Student: The target is the molybdenum cofactor carrier from Bacteroidota.

Target sequence: MHIPKQIISGGQTGVDRGALLAAKELGISIGGWCSPNREAEDGKIPLEFDLKESPYERSNAASHVARSLRTEWNVRDSDATLILMPETHHLDPGTKWTIDCCIAMNKAYLICDPHEKESKYNIQNWLKEHGPSILNVAGPSESNAPGIQNATKELLKLILSE

Starting minibinder: RKIKSITKYRKPFYADDGGAVFYFTGLAVFDEGETGVLSQAFSFDIKGWTEEEILEKMDEYQEVFEEKLEEVVEKLLSR

The two are predicted to dock like this:
């Protein structure tokens, strides 16, 4: 079983926060780029999450997408990106930008639904195949996919504790 | 070694802005339990496309994906 040395995310509610919470509980190093002023939909990102603020909110390549700069830089600064979203989720602009960045940068990525039984197996095999040292975790916010934060946290705790 | 199974899956994801991501996965399982996983996404602006045009594009890119999956399988068979 491969376990990354560091998990990074943007610190937003939902998938981002679930990943950081799982990593902290397991003692895995955390990091990543967050929005200027540490903004997230539930207020300021807690300082216990050791994230760096991007210098601008938006990337020139995706000026119409909120938080697009830190999203792009988290893909850039990772070895692989795990994207978690419900199969029924209509693709939000931020998650689509993550996928577009992975494609454009030719970075390894996997898309899974954290509620599906097979996701644990698929993610474990993918981690073994790619062996990322720095794993970026991305997906919708809690408001866009209610319940996704805890589903992400619990799934990653299962995968990364074995 | 011998191939026990190959499972393939495709899914379109639609965005509010008229964009789409066509996602393909393939899992190869071998007799000895070794596996290979390939996943690929292709991103398009589909604003104004008909359902037929979308399906045709998915079929086109499924062929691209399957060629890459064959490469992964061949690599694993040669180990």
């Amino acid at each position: 079983m491969h376990i990354p040395k560091q998990i990074i995310s943007g610190g937003q509610t939902g998938v981002d926060r679930g990943a950081l919470l799982a990593a902290k509980e397991l003692g895995i190093s955390i990091g990543g780029w967050c929005s200027p002023n540490r903004e997230a939909e539930d207020g300021k990102i807690p300082l216990e999450f050791d994230l760096k603020e991007s210098p601008y909110e938006r990337s020139n390549a995706a000026s119409h997408v909120a938080r697009s700069l830190r999203t792009e830089w988290n893909v850039r600064d990772s070895d692989a990106t795990l994207i978690l979203m419900p199969e029924t989720h209509h693709l939000d602009p931020g998650t689509k930008w993550t996928i577009d960045c992975c494609i454009a940068m030719n970075k390894a990525y996997l898309i899974c639904d954290p509620h599906e039984k097979e996701s644990k197996y698929n993610i474990q095999n993918w981690l073994k195949e790619h062996g990322p040292s720095i794993l970026n975790v991305a997906g919708p916010s809690e408001s866009n996919a209610p319940g996704i934060q805890n589903a992400t946290k619990e799934l990653l705790k299962l995968i990364l504790s074995e | 070694r011998k191939i026990k199974s190959i499972t393939k899956y495709r899914k379109p994801f639609y965005a509010d802005d008229g964009g789409a991501v066509f996602y393909f996965t393939g899992l190869a399982v071998f007799d000895e339990g070794e596996t290979g996983v390939l996943s690929q996404a292709f991103s398009f602006d589909i604003k104004g496309w008909t359902e037929e045009e979308i399906l045709e594009k998915m079929d086109e890119y499924q062929e691209v994906f399957e060629e890459k999956l064959e490469e992964v399988v061949e690599k694993l068979l040669s180990r």

All structures and binding outcomes here are computed predictions, not assay measurements. What does the binder mutation A15E do?

Tutor: A15, on the binder's first strand, rests against the target's K96. With glutamate there, predicted affinity falls, and the mutant cannot be placed reliably on the target. Glutamate beside lysine looks attractive, but the longer side chain may not fit. Alanine stays.

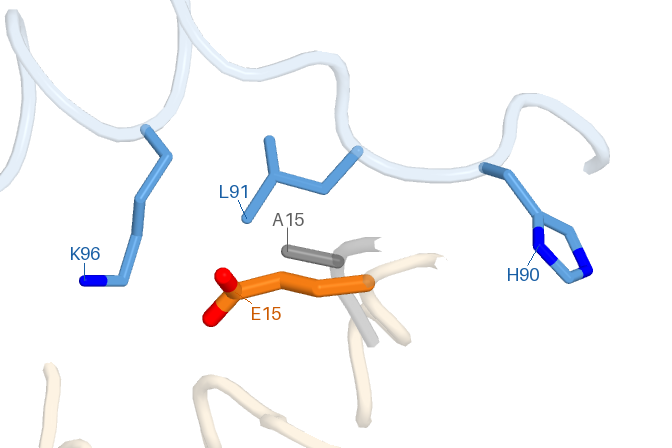
A15E is shown near target residues H90, L91 and K96, with the old side chain gray, the new one orange and the target's residues blue. In every panel, a dashed line is a polar contact in that particular model; a bond that most other predictions lack is treated as absent in the text.

Student: What about Y14H together with S43D?

Tutor: The backbone of binder Y14 hydrogen-bonds to the target's H90 and to the backbone of L91, while S43, on the third strand, hydrogen-bonds to the target's D100. This mutant comes out far behind the start in the prediction, with no trustworthy binding arrangement. Aspartate could repel D100, but this pair alone cannot tell us which mutation does the damage.

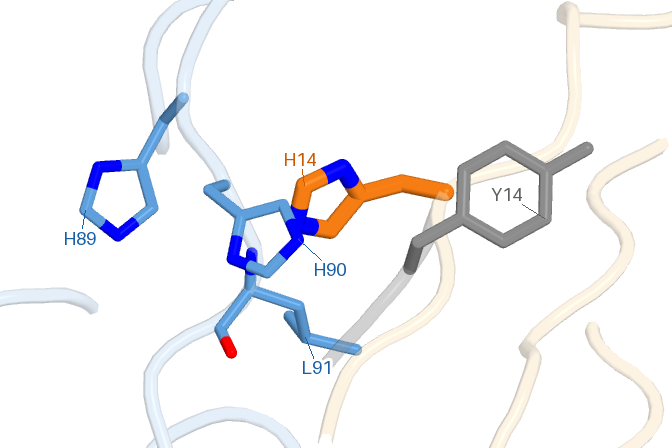
Y14H is overlaid on the earlier design's pose, beside target residues H89, H90 and L91.

Student: How does A41E fare?

Tutor: A41, on the third strand, lies against the target's Y109 and hydrogen-bonds to it through the binder backbone. The mutant is expected to be a much weaker binder than the start. Its position on the target is uncertain, but glutamate probably brings too much bulk and charge to a spot that suits a methyl group.

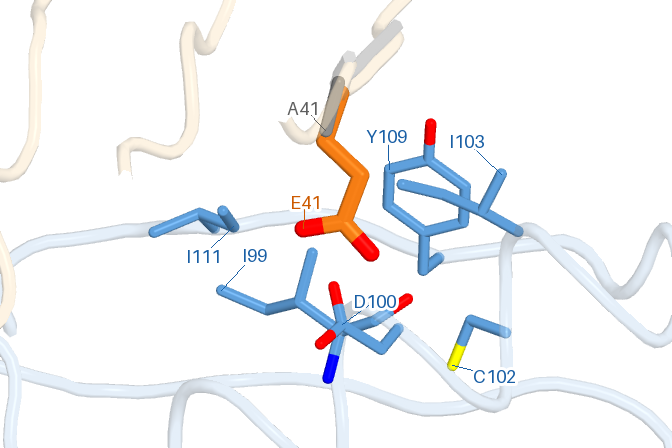
A41E is overlaid on the earlier design's pose, among target residues including I99, D100, I103 and Y109.

Student: And A15V with F42L?

Tutor: A15 touches the target's K96, and F42, on the third strand, only grazes the target's I103. Predicted affinity falls sharply from the start, and no dependable complex emerges. Both replacements for A15 are larger than alanine, so crowding is plausible, although F42L may contribute here.

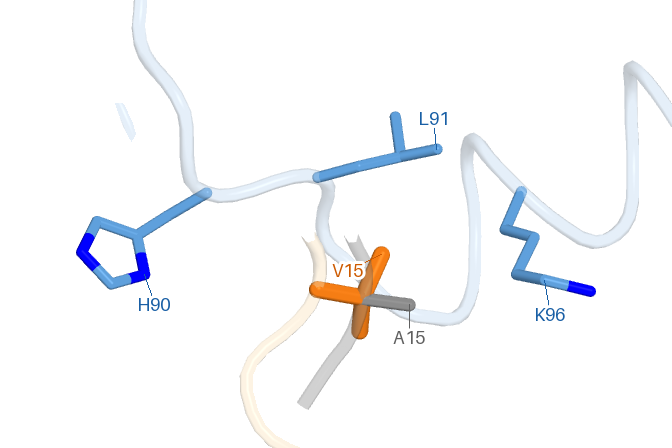
A15V is shown with target residues H90, L91 and K96.

Student: What happens with Y14H alone?

Tutor: This replaces the tyrosine whose backbone bonds to the target loop at H90 and L91. It is predicted to impair binding severely, leaving the binder without a reliable placement. So Y14H needs no help from S43D to cause a large loss. Backbone bonds alone don't explain why the side chain matters; perhaps tyrosine helps hold the strand in shape.

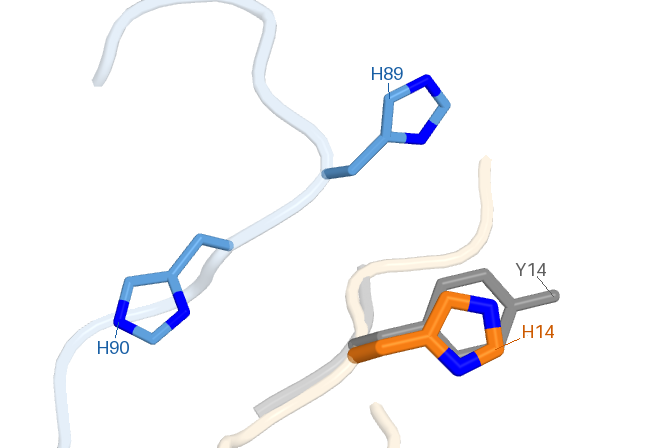
Y14H is shown beside target residues H89 and H90.

Student: What does Y9T do?

Tutor: Y9, on the first strand, hydrogen-bonds to the target's E87. The mutant comes out ahead of the start in the prediction and becomes the best design so far. T9 has no lasting contact with the target, but binder L27 now leans on the target's Y121. Threonine is well suited to strands, so it may help the sheet settle in a way that outweighs the lost bond.

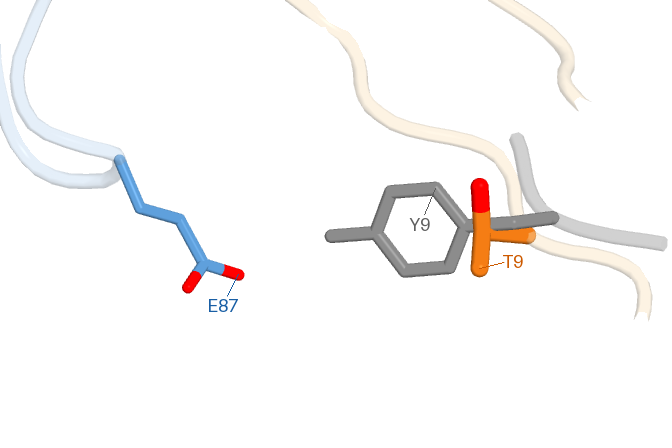
Y9T is shown with target residue E87.

Student: With Y9T in place, what about Y14L and D17P?

Tutor: Y14 pairs backbone to backbone with the target's L91, and D17, in a binder loop, just brushes the target's K96. The mutant is expected to be a weaker binder than the best design so far, so neither mutation is kept. L14 retains the L91 bond and adds a backbone bond to the target's H89, while P17 makes no persistent contact. Binder D16 also gains packing against the target's H90, and binder S43 a hydrogen bond to K96. These gains don't explain the loss. Proline might strain the loop, or the tyrosine ring might be missed.

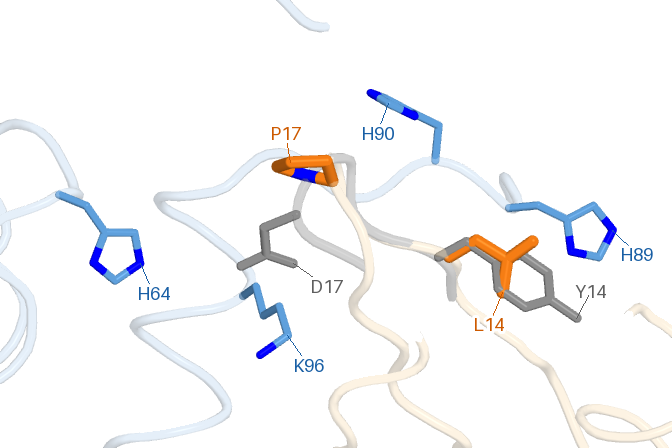
Y14L and D17P are shown with target residues H64, H89, H90 and K96.

Student: How about F44E?

Tutor: F44 is on the third strand and has no stable contact with the target. Predicted affinity rises, and F44E joins Y9T in the best design so far. E44 makes no stable contact either, so the interface offers no explanation. An effect on the binder's own surface or charge is possible.

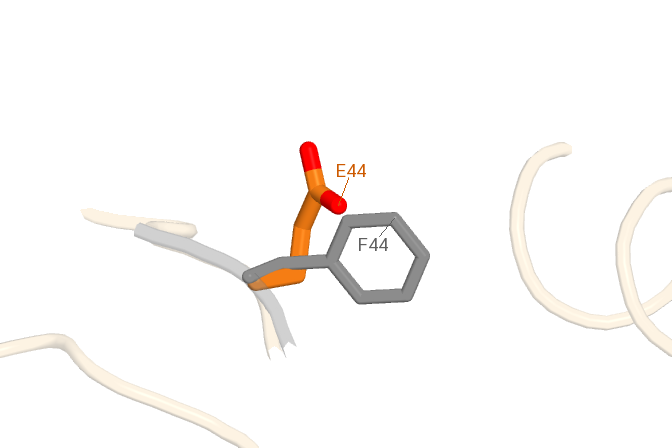
F44E is shown with no target residue close enough to draw.

Student: What comes of combining Y14E and A41L?

Tutor: Y14 has its backbone bond to the target's L91. A41 now nestles against the target's I103 as well as Y109, keeping its backbone bond to the latter. The modelled interface deteriorates greatly, and no credible docking remains. Leucine may be too big at 41, and glutamate may support the first strand poorly, but their effects cannot be separated.

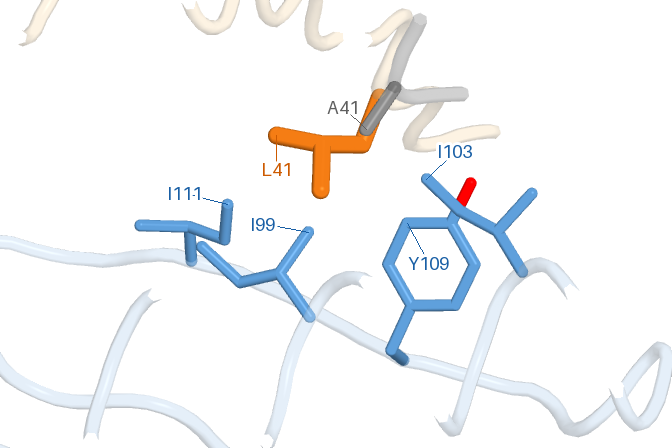
A41L is overlaid on the earlier design's pose, with target residues I99, I103, Y109 and I111.

Student: And T35S?

Tutor: T35, on the third strand, sits against the target's N125. The mutant comes out behind the best design so far in the prediction. Serine hydrogen-bonds to N125, but it lacks threonine's methyl group, which probably supplies useful packing and favors the strand shape. Threonine stays.

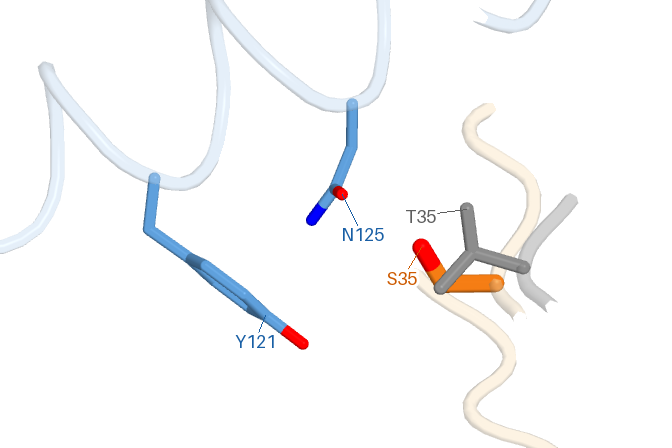
T35S is shown with target residues Y121 and N125.

Student: What does A41M do?

Tutor: It replaces the alanine tucked against the target's I103 and Y109. Predicted affinity falls steeply, and the binder has no well-defined position. Methionine is uncharged and flexible, and this is a single mutation, so size looks like the problem it shares with glutamate and leucine. A long side chain could hold the strand too far away for its backbone bond to Y109.

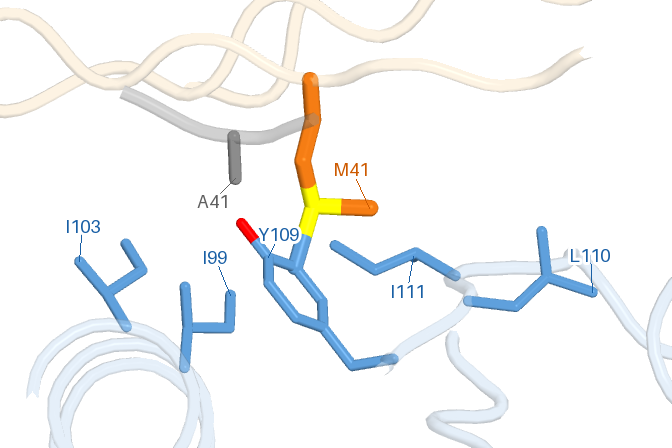
A41M is shown among target residues I99, I103, Y109, L110 and I111.

Student: What about T25L with G36S?

Tutor: T25, on the second strand, has no consistent target contact, and G36, on the third, scarcely reaches the target's E129. The modelled interface improves greatly, and both mutations enter the best design so far. L25 lightly touches the target's L110 and N122, S36 hydrogen-bonds to E129, and binder S39 gains packing against L110. Serine offers the carboxylate a hydroxyl that glycine lacks, while leucine adds nonpolar surface. Either or both could account for the gain.

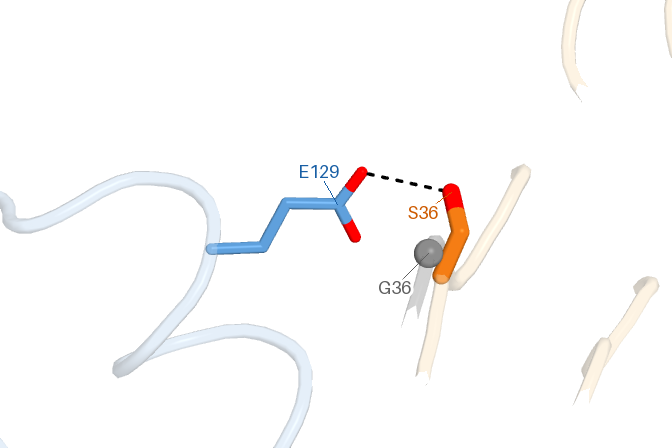
G36S is shown with target residue E129.

Student: How do Y23F and A41R fare on that design?

Tutor: Y23, on the second strand, lies against the target's I111 and hydrogen-bonds to its backbone. A41 still meets the target's I103 and Y109. The pair is predicted to impair binding heavily, with no convincing bound structure. Phenylalanine lacks tyrosine's hydrogen-bonding hydroxyl, but bulky arginine at 41 could well explain the loss alone, so the cost of Y23F is unknown.

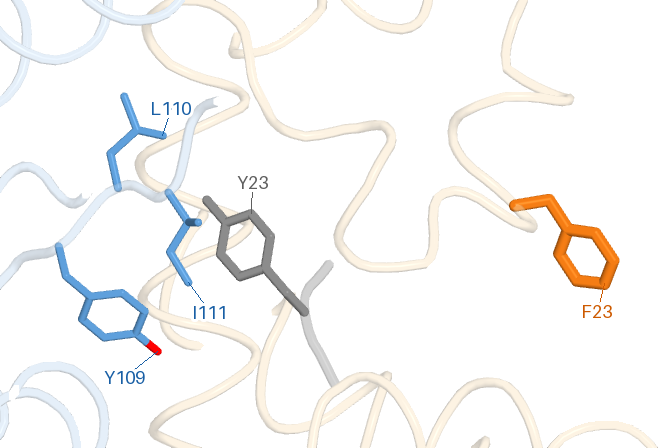
Y23F is overlaid on the earlier design's pose, beside target residues Y109, L110 and I111.

Student: What happens with F13V?

Tutor: F13, on the first strand, presses against the target's M85, L91 and I111. The mutant is expected to be a far weaker binder than the best design so far. Valine still touches M85 and L91 but no longer reaches I111. This hydrophobic patch seems to need a larger side chain to span it.

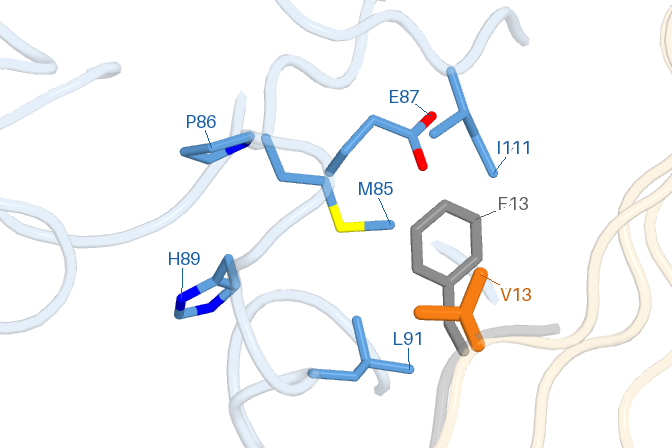
F13V is shown among target residues including M85, L91 and I111.

Student: And L27V?

Tutor: L27, on the second strand, rests on the target's Y121. Predicted affinity is essentially unchanged, and leucine is retained. V27 only skims the target's N122, while binder T35 gives up a hydrogen bond to the target's N125 and instead bonds to and packs against Y121. That rearrangement may compensate for the shorter side chain.

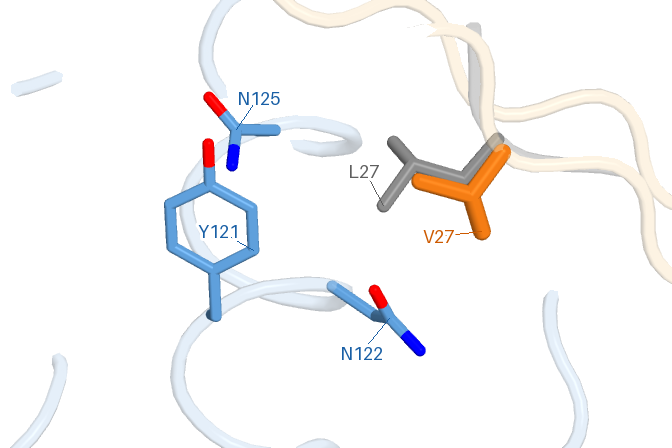
L27V is shown with target residues Y121, N122 and N125.

Student: Which design is best overall?

Tutor: The one carrying Y9T, T25L, G36S and F44E. It is expected to be a much stronger binder than the start, and its interface is modelled with confidence.

Its sequence is: RKIKSITKTRKPFYADDGGAVFYFLGLAVFDEGETSVLSQAFSEDIKGWTEEEILEKMDEYQEVFEEKLEEVVEKLLSR

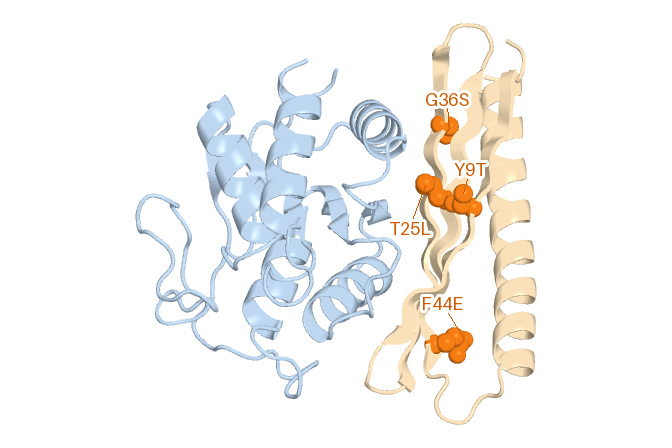
The whole final complex is shown with the target pale blue, the binder pale orange and the side chains that differ from the start as orange spheres.

Student: So what does this target want from a binder?

Tutor: The predictions favor a sheet that combines backbone hydrogen bonds with well-fitted nonpolar side chains. Binder Y14, V37 and A41 bond through their backbones to the target's L91, E129 and Y109, respectively. Position 13 prefers a large hydrophobic residue, phenylalanine, across the target's M85, L91 and I111, whereas position 41 prefers a small one, alanine, against I103 and Y109. The modelled packing also includes binder V21 on L91 and I99, Y23 on I111, and V37 on N125 and W126, though no mutant isolates their roles.

Around these, the favored design pairs polar side chains with the target: binder K11 forms a salt bridge with E87, and binder D16, T35, S36 and S43 hydrogen-bond to H90, N125, E129 and D100, respectively. Binder Y23 and S39 bond to the target's backbone. The predictions also favor L25 and S36 as a pair, plus T9 and E44 away from direct contact, and they accept leucine or valine at 27.

They argue against enlarging the binder's A41, shrinking F13 to valine, or placing glutamate at 15 or serine at 35. They also favor keeping Y14, since every mutant replacing it falls behind, although only histidine appears on its own.